# Reading a nanobody interface with a VapC toxin

The starting design is a 123-residue nanobody that sits, mainly through its CDR3 loop, against a bacterial VapC family toxin from a type II toxin-antitoxin system.

Target: MIVLDASAAIDYLVDGGERGDWVRERLPRGAGLAAPHVIDLEVVSGLRRLLACADVTRRQAENGLTDFGELHLTRYPMTIFLDRIWRLRTMLTPYDAAYVALGEALGSPLLTTDARLQAHGHRAAIVAFPG

Starting nanobody: QVQLQESGGGLVQAGGSLRLSCAASGRTSSLHAMGWFRQAPGKEREFVTAIALEDGETNYADSVKGRFTISRDNAKNTAYLQMNSLKPEDTAVYYCAGYASTGDTYPRRKRYWGQGTQVTVSS

Folding the sequences together gives this model.
Amino acid sequence: MIVLDASAAIDYLVDGGERGDWVRERLPRGAGLAAPHVIDLEVVSGLRRLLACADVTRRQAENGLTDFGELHLTRYPMTIFLDRIWRLRTMLTPYDAAYVALGEALGSPLLTTDARLQAHGHRAAIVAFPG
Amino acid sequence: QVQLQESGGGLVQAGGSLRLSCAASGRTSSLHAMGWFRQAPGKEREFVTAIALEDGETNYADSVKGRFTISRDNAKNTAYLQMNSLKPEDTAVYYCAGYASTGDTYPRRKRYWGQGTQVTVSS
Repeated sequence: MIVLDASAAIDYLVDGGERGDWVRERLPRGAGLAAPHVIDLEVVSGLRRLLACADVTRRQAENGLTDFGELHLTRYPMTIFLDRIWRLRTMLTPYDAAYVALGEALGSPLLTTDARLQAHGHRAAIVAFPG
Repeated sequence: QVQLQESGGGLVQAGGSLRLSCAASGRTSSLHAMGWFRQAPGKEREFVTAIALEDGETNYADSVKGRFTISRDNAKNTAYLQMNSLKPEDTAVYYCAGYASTGDTYPRRKRYWGQGTQVTVSS
């Protein structure tokens, strides 16, 4: 079981370079990906941002969204984590805290390509792209 | 490899206009878009505008919409930025950006930068 954050999901979907390859090498085969439900909106927002800045073409963004819909990803509601997200508020945004709280609850590493998520003061194991 | 060369920067009074050019050379067939970013002193580099080279689709930052117009001449591998109604807040180094990618699935993306051209808008 691996908790997948939005940055790693986006790189998995639309990065053929080192970041994307790094994520693809670490995804479990079959079932074993987990995320908060908010990942859906974060992925759409990230693809929209990449398209608006011309980092991807429209076709590449649309293919990415289709591929995201095909991921075997177990989504979790965040209501049961609100107390934990609140306690993390001084170190993390609520969006980042949601992923960390899920990782703590599942006893699962959080896979990210955003090195800023290596915050201290929580028990989630962070697996971050070096670079 | 793609190389980008900006030109057309300078000093202009508020309300004035400038036109920037960016000529691309090298492996330009790999480019799918060209665009502009800017960086004011003490600020991060920010997106201004981009144009898709195949179909001409444009996107603009809200701060420049209606005042700036991007265009391209694919035969010359050149993008142009027409800047009208300039404000002191537009003062920055303007960087041309070139966007390349391969593949429709897991594209390998590369962004190229020019060296920048100074635009200064006086009151």

Numbering is sequential along each chain, with no antibody scheme applied. In CDR3, Pro107, Arg108 and Arg109 follow the target's Val14 to Gly16 stretch, while Ser101, Gly103 and Asp104 meet its helix bearing Arg59, Gln60 and Asn63. Binder His32, Phe47, Tyr99 and Arg111 gather around target Cys53 to Thr57, and two acidic CDR2 residues pair with target Arg58.

Every structure and effect on binding here is a computational prediction, not a measurement. Each round mutates the reference, meaning the best nanobody so far.

## CDR3 and the target's loops

Round 1 tests p.Tyr99Ala/p.Tyr106Lys. Tyr99 rests on target Cys53 and Ala54, hydrogen bonding to the Cys53 backbone, and Tyr106 lies against target Arg24. The predicted effect on binding is strongly positive, and this becomes the reference. Ala99 only grazes target Ala54, Lys106 only grazes target Asp67, and polar contacts disappear elsewhere, so the contacts do not explain the gain.

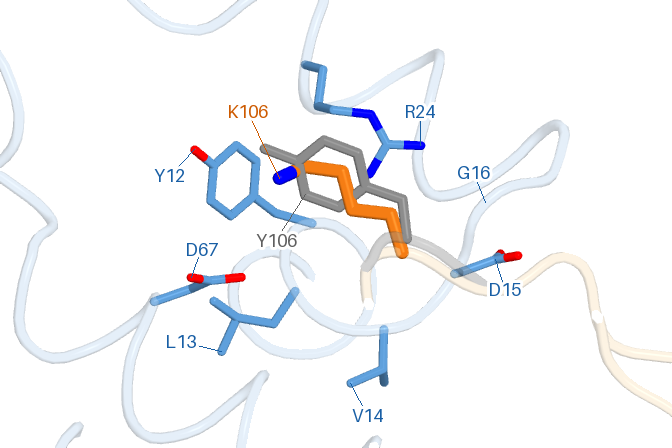
Mutation p.Tyr106Lys near target Arg24 and Asp67, with the old side chain gray, the new one orange and target residues blue. Each close-up shows one of several predicted models, with close polar atoms joined by dashes; the text goes by what most predictions agree on, which may be fewer bonds.

Round 2 tests p.Asp104Val/p.Arg109Gln. Asp104 now has no stable partner, and Arg109 leans on target Asp55. Predicted engagement falls far below the reference. The variant cannot be placed reliably; removing a positive charge beside an acidic loop may contribute.

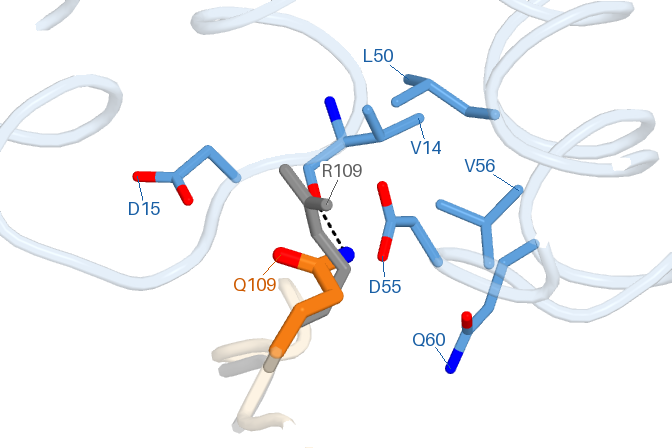
Mutation p.Arg109Gln near target Asp15 and Asp55.

Round 3, p.Arg108Leu/p.Arg109Asn, replaces arginines that touch target Gly16 and Asp55, respectively. The short version: much worse predicted binding. Yet Leu108 covers target Val14 to Gly16, and Asn109 hydrogen bonds to the backbone of both target loops. The lost charges may matter more than these added contacts.

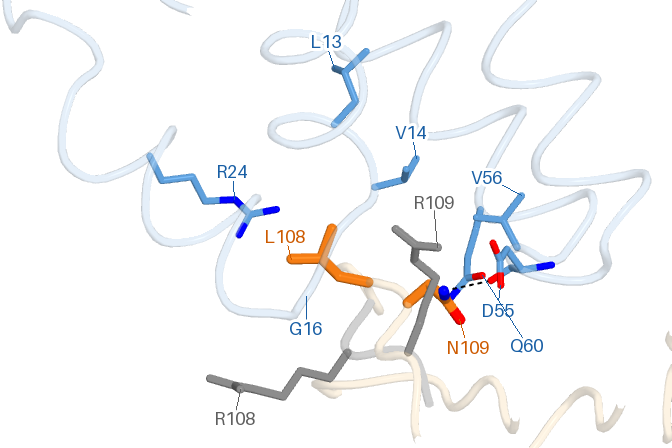
Mutations p.Arg108Leu/p.Arg109Asn near target Val14, Gly16 and Asp55.

Round 4 brings p.Ser101Arg/p.Gly103Ser. Ser101 hydrogen bonds to target Gln60, while Gly103 has no lasting contact. The variant is expected to bind far less tightly than the reference. Arg101 merely brushes target Thr57 and Gln60, and Ser103 finds no partner, suggesting that a useful hydrogen bond is lost without compensation.

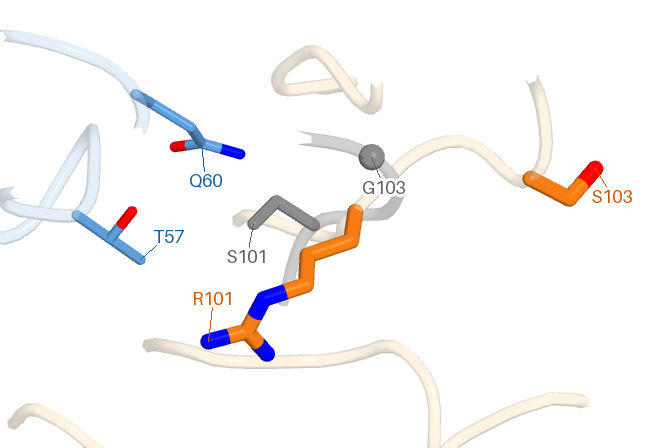
Mutations p.Ser101Arg/p.Gly103Ser near target Thr57 and Gln60.

Round 5 tests p.Lys106Leu/p.Arg108Ser. Lys106 just reaches target Asp67, and Arg108 rests on target Gly16. Predicted affinity drops sharply. Leu106 settles against target Arg24, while Ser108 hardly meets Gly16. Losing two positive charges is again a plausible cost.

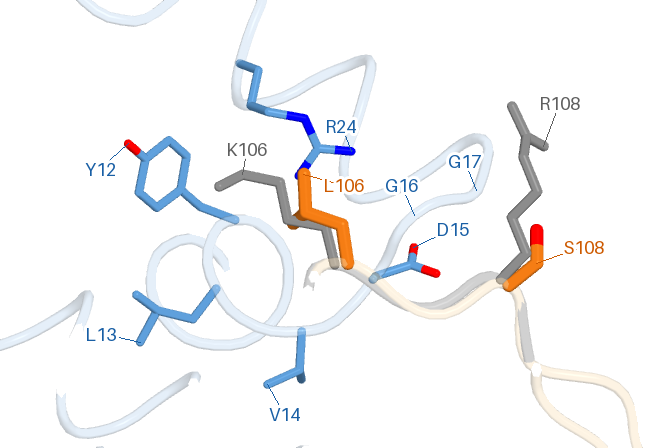
Mutations p.Lys106Leu/p.Arg108Ser near target Gly16 and Arg24.

## Around target Ala54 and Gln60

Round 6 tests p.Asp104Asn/p.Arg111Val. Asp104 lacks a regular partner, whereas Arg111 forms a salt bridge with target Asp55. The computed effect on binding is strongly negative. No dependable pose emerges, but valine cannot form that bridge, which may account for the decline.

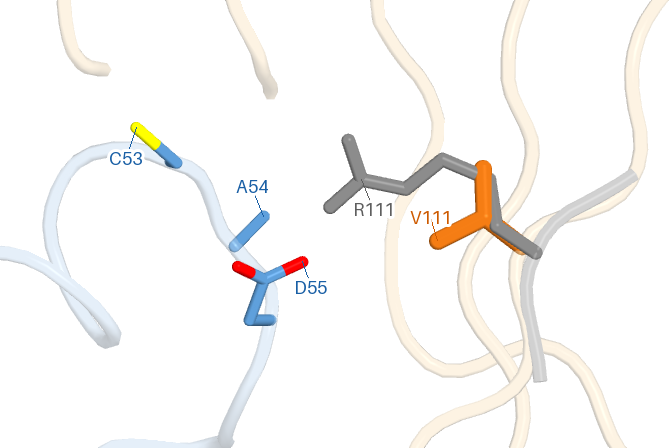
Mutation p.Arg111Val, overlaid on the earlier pose, near target Cys53, Ala54 and Asp55.

Round 7 brings p.Ala99Ser/p.Gly103Phe. Ala99 skims target Ala54, and Gly103 holds no steady contact. Predicted engagement is reduced relative to the reference. Ser99 gains a hydrogen bond to the Ala54 backbone, while Phe103 remains unengaged. The contacts leave the loss unexplained, though the loop may need glycine's flexibility.

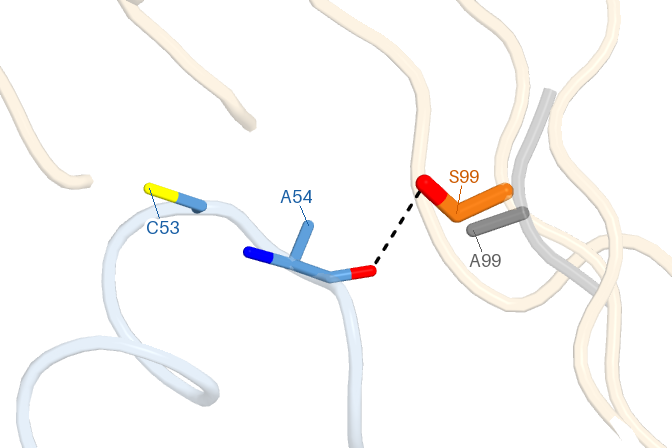
Mutation p.Ala99Ser near target Cys53 and Ala54.

Round 8 tests p.Asp55Ser/p.Arg108Ala. The binder's own Asp55 has no stable contact, and Arg108 lies against target Gly16. In short, binding is predicted to worsen. Ser55 stays unpaired, and Ala108 makes a backbone hydrogen bond to target Gln60, which may not repay the lost packing and charge.

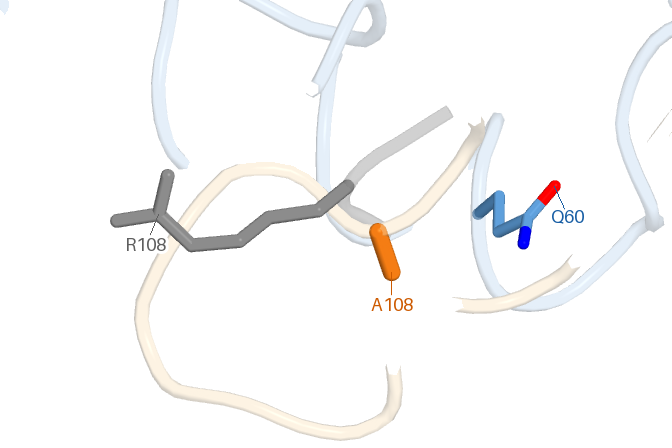
Mutation p.Arg108Ala near target Gln60, with the old binder overlaid on the new pose.

Round 9 tests p.Asn59Met/p.Pro107Ser. Binder Asn59 rests on target Ala52, and Pro107 lightly touches target Gln60. The variant is expected to bind more tightly and becomes the reference. Met59 packs against target Ala54, and the Ser107 backbone hydrogen bonds to Gln60. Either the nonpolar contact or the new bond could be responsible.

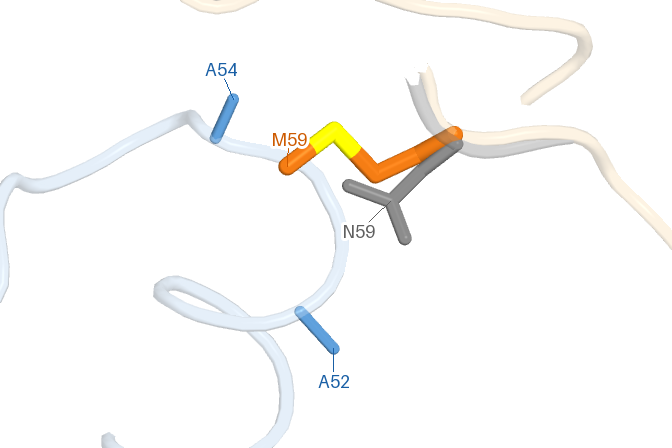
Mutation p.Asn59Met near target Ala52 and Ala54, with the old binder overlaid on the new pose.

## CDR3 along target Val14 to Gly16

Round 10 brings p.Ser101Asp/p.Arg109Gln. Ser101 hydrogen bonds to target Gln60. Arg109 now forms salt bridges with target Asp15 and Asp55, plus backbone hydrogen bonds with Val14 and Gly16. Predicted affinity falls steeply. The pose is uncertain, but a more negative CDR3 plausibly suits these aspartates poorly.

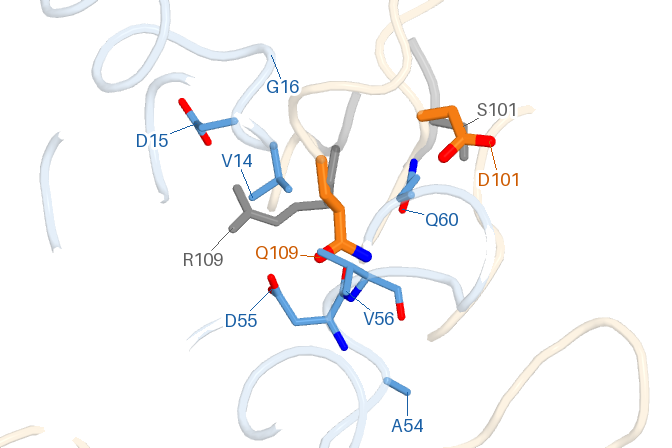
Mutations p.Ser101Asp/p.Arg109Gln, overlaid on the earlier pose, near target Asp15, Asp55 and Gln60.

Round 11 tests p.Ser101Val/p.Arg108Leu. Ser101 and the Arg108 backbone both bond to target Gln60. Arg108 also lies along target Val14 to Gly16 and the like-charged Arg24. The predicted effect on binding is strongly negative. No trustworthy placement results; the loss of hydroxyl and charge may outweigh any relief from repulsion.

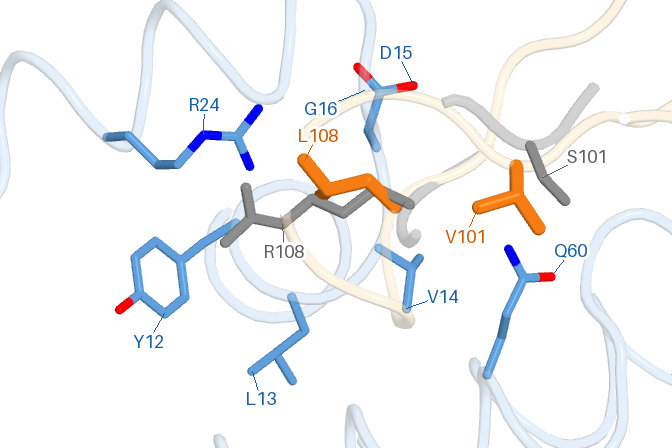
Mutations p.Ser101Val/p.Arg108Leu near target Gly16, Arg24 and Gln60.

Round 12, p.Lys106Trp/p.Arg109Tyr, replaces a lysine now paired with target Asp67 and the arginine bridging target Asp15 and Asp55. Modelled engagement is greatly reduced. Trp106 only brushes target Gln60 and Asn63, and binder Ser107 loses its hydrogen bond. Tyr109 keeps the backbone bonds and contacts target Val14, Leu50, Asp55 and Val56. Aromatic packing seems a poor substitute for the salt bridges.

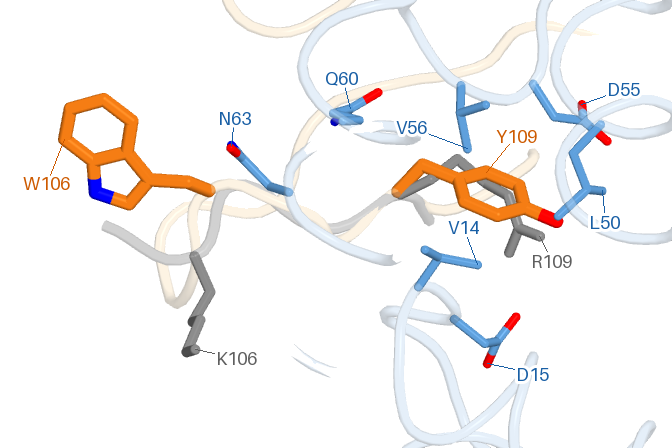
Mutations p.Lys106Trp/p.Arg109Tyr near target Asp15, Asp55, Gln60 and Asn63.

Round 13 tests p.Ala99Tyr/p.Arg108Trp. Ala99 now sits against target Asp55, while Arg108 contacts target Val14 to Gly16, Arg24 and Gln60. The short version: much weaker predicted binding. With no reliable pose to inspect, crowding by the rings and loss of charge remain guesses.

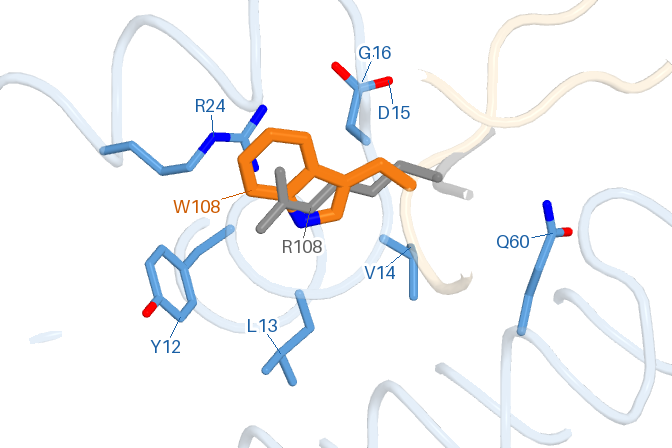
Mutation p.Arg108Trp near target Asp15, Gly16 and Arg24.

## CDR2, CDR3 and the target's helices

Round 14 brings p.Ala52Phe/p.Ser107Pro. Binder Ala52 has no consistent contact, and the Ser107 backbone bonds to target Gln60. The variant is expected to bind more tightly and becomes the reference.

The pose shifts: Phe52 covers target Leu51 and Ala54, while Pro107 meets target Val14 and Gln60 and shares a backbone hydrogen bond with Gly16. Binder Glu57 gains a salt bridge to target Arg58, although Met59 leaves target Ala54. Burying nonpolar surface under the ring may help, but the proline's contribution cannot be separated.

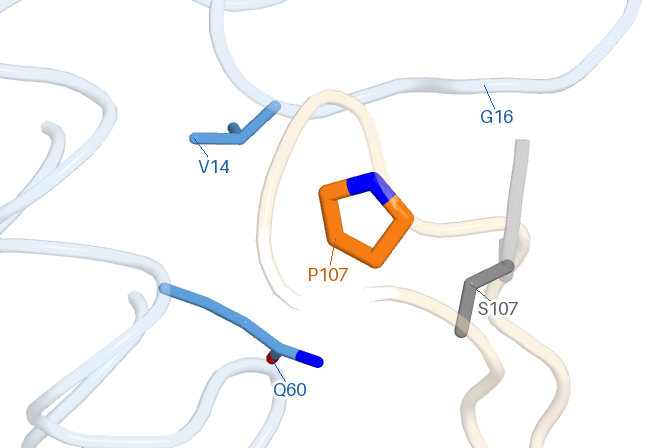
Mutation p.Ser107Pro near target Val14, Gly16 and Gln60, with the old binder overlaid on the new pose.

Round 15 tests p.Ser101Glu/p.Asp104Arg. Ser101 bonds to target Gln60, while Asp104 pairs with target Arg59 and bonds through its backbone to Asn63. Predicted affinity goes down. In a shifted pose, Glu101 takes over the Arg59 salt bridge, Arg104 has no steady partner, and Phe52 leaves target Leu51. Relocating the bridge apparently fails to offset the lost contacts.

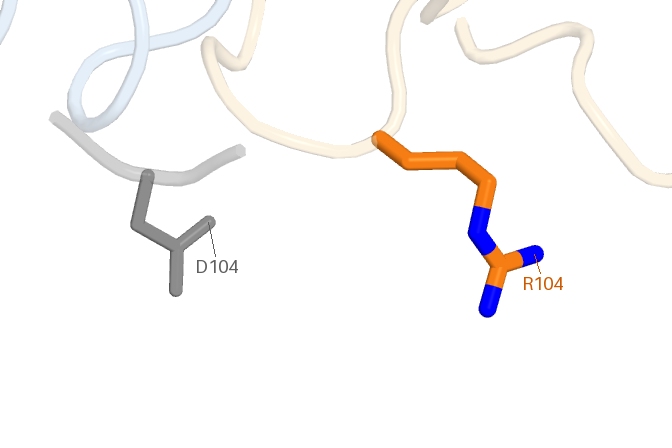
Mutation p.Asp104Arg, with the old binder overlaid on the new pose and no target residue near enough to draw.

## The whole interface

The best design comes from round 14 and is predicted to bind far better than the start, with a confidently modelled interface. It carries p.Ala52Phe/p.Asn59Met/p.Tyr99Ala/p.Tyr106Lys, with position 107 back to proline.

Final nanobody: QVQLQESGGGLVQAGGSLRLSCAASGRTSSLHAMGWFRQAPGKEREFVTAIFLEDGETMYADSVKGRFTISRDNAKNTAYLQMNSLKPEDTAVYYCAGAASTGDTKPRRKRYWGQGTQVTVSS

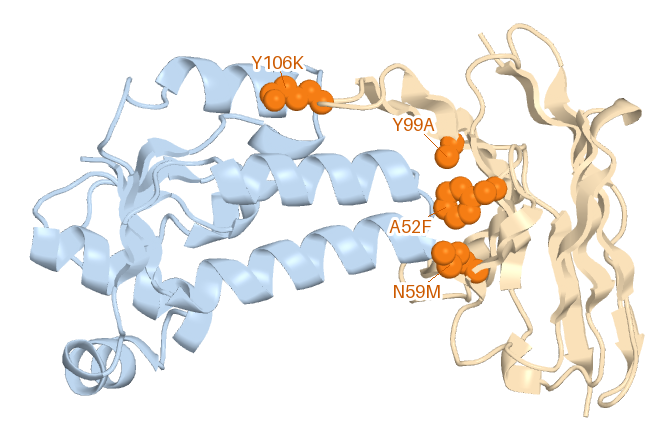
The final complex, with the target pale blue, the binder pale orange and side chains that differ from the start as orange spheres.

Because mutations always come in pairs here, preferences at single positions are inferences. The predictions favor a positively charged stretch of CDR3: Lys106 facing target Asp67, Arg108 and Arg109 along target Val14 to Gly16, and Arg111 paired with target Asp55. Against the target helix, they favor small residues, Ser101 and Gly103, for Gln60, and acidic Asp104 for Arg59.

Near target Leu51 to Ala54, they favor nonpolar Phe52 and Met59 and a small Ala99, alongside the binder's unchanged His32 and Phe47. Position 107 accepts proline or serine, depending on context. They disfavor exchanging these CDR3 charges for neutral or aromatic side chains, enlarging positions 101 or 103, and reversing the charge at 104, even when new contacts appear.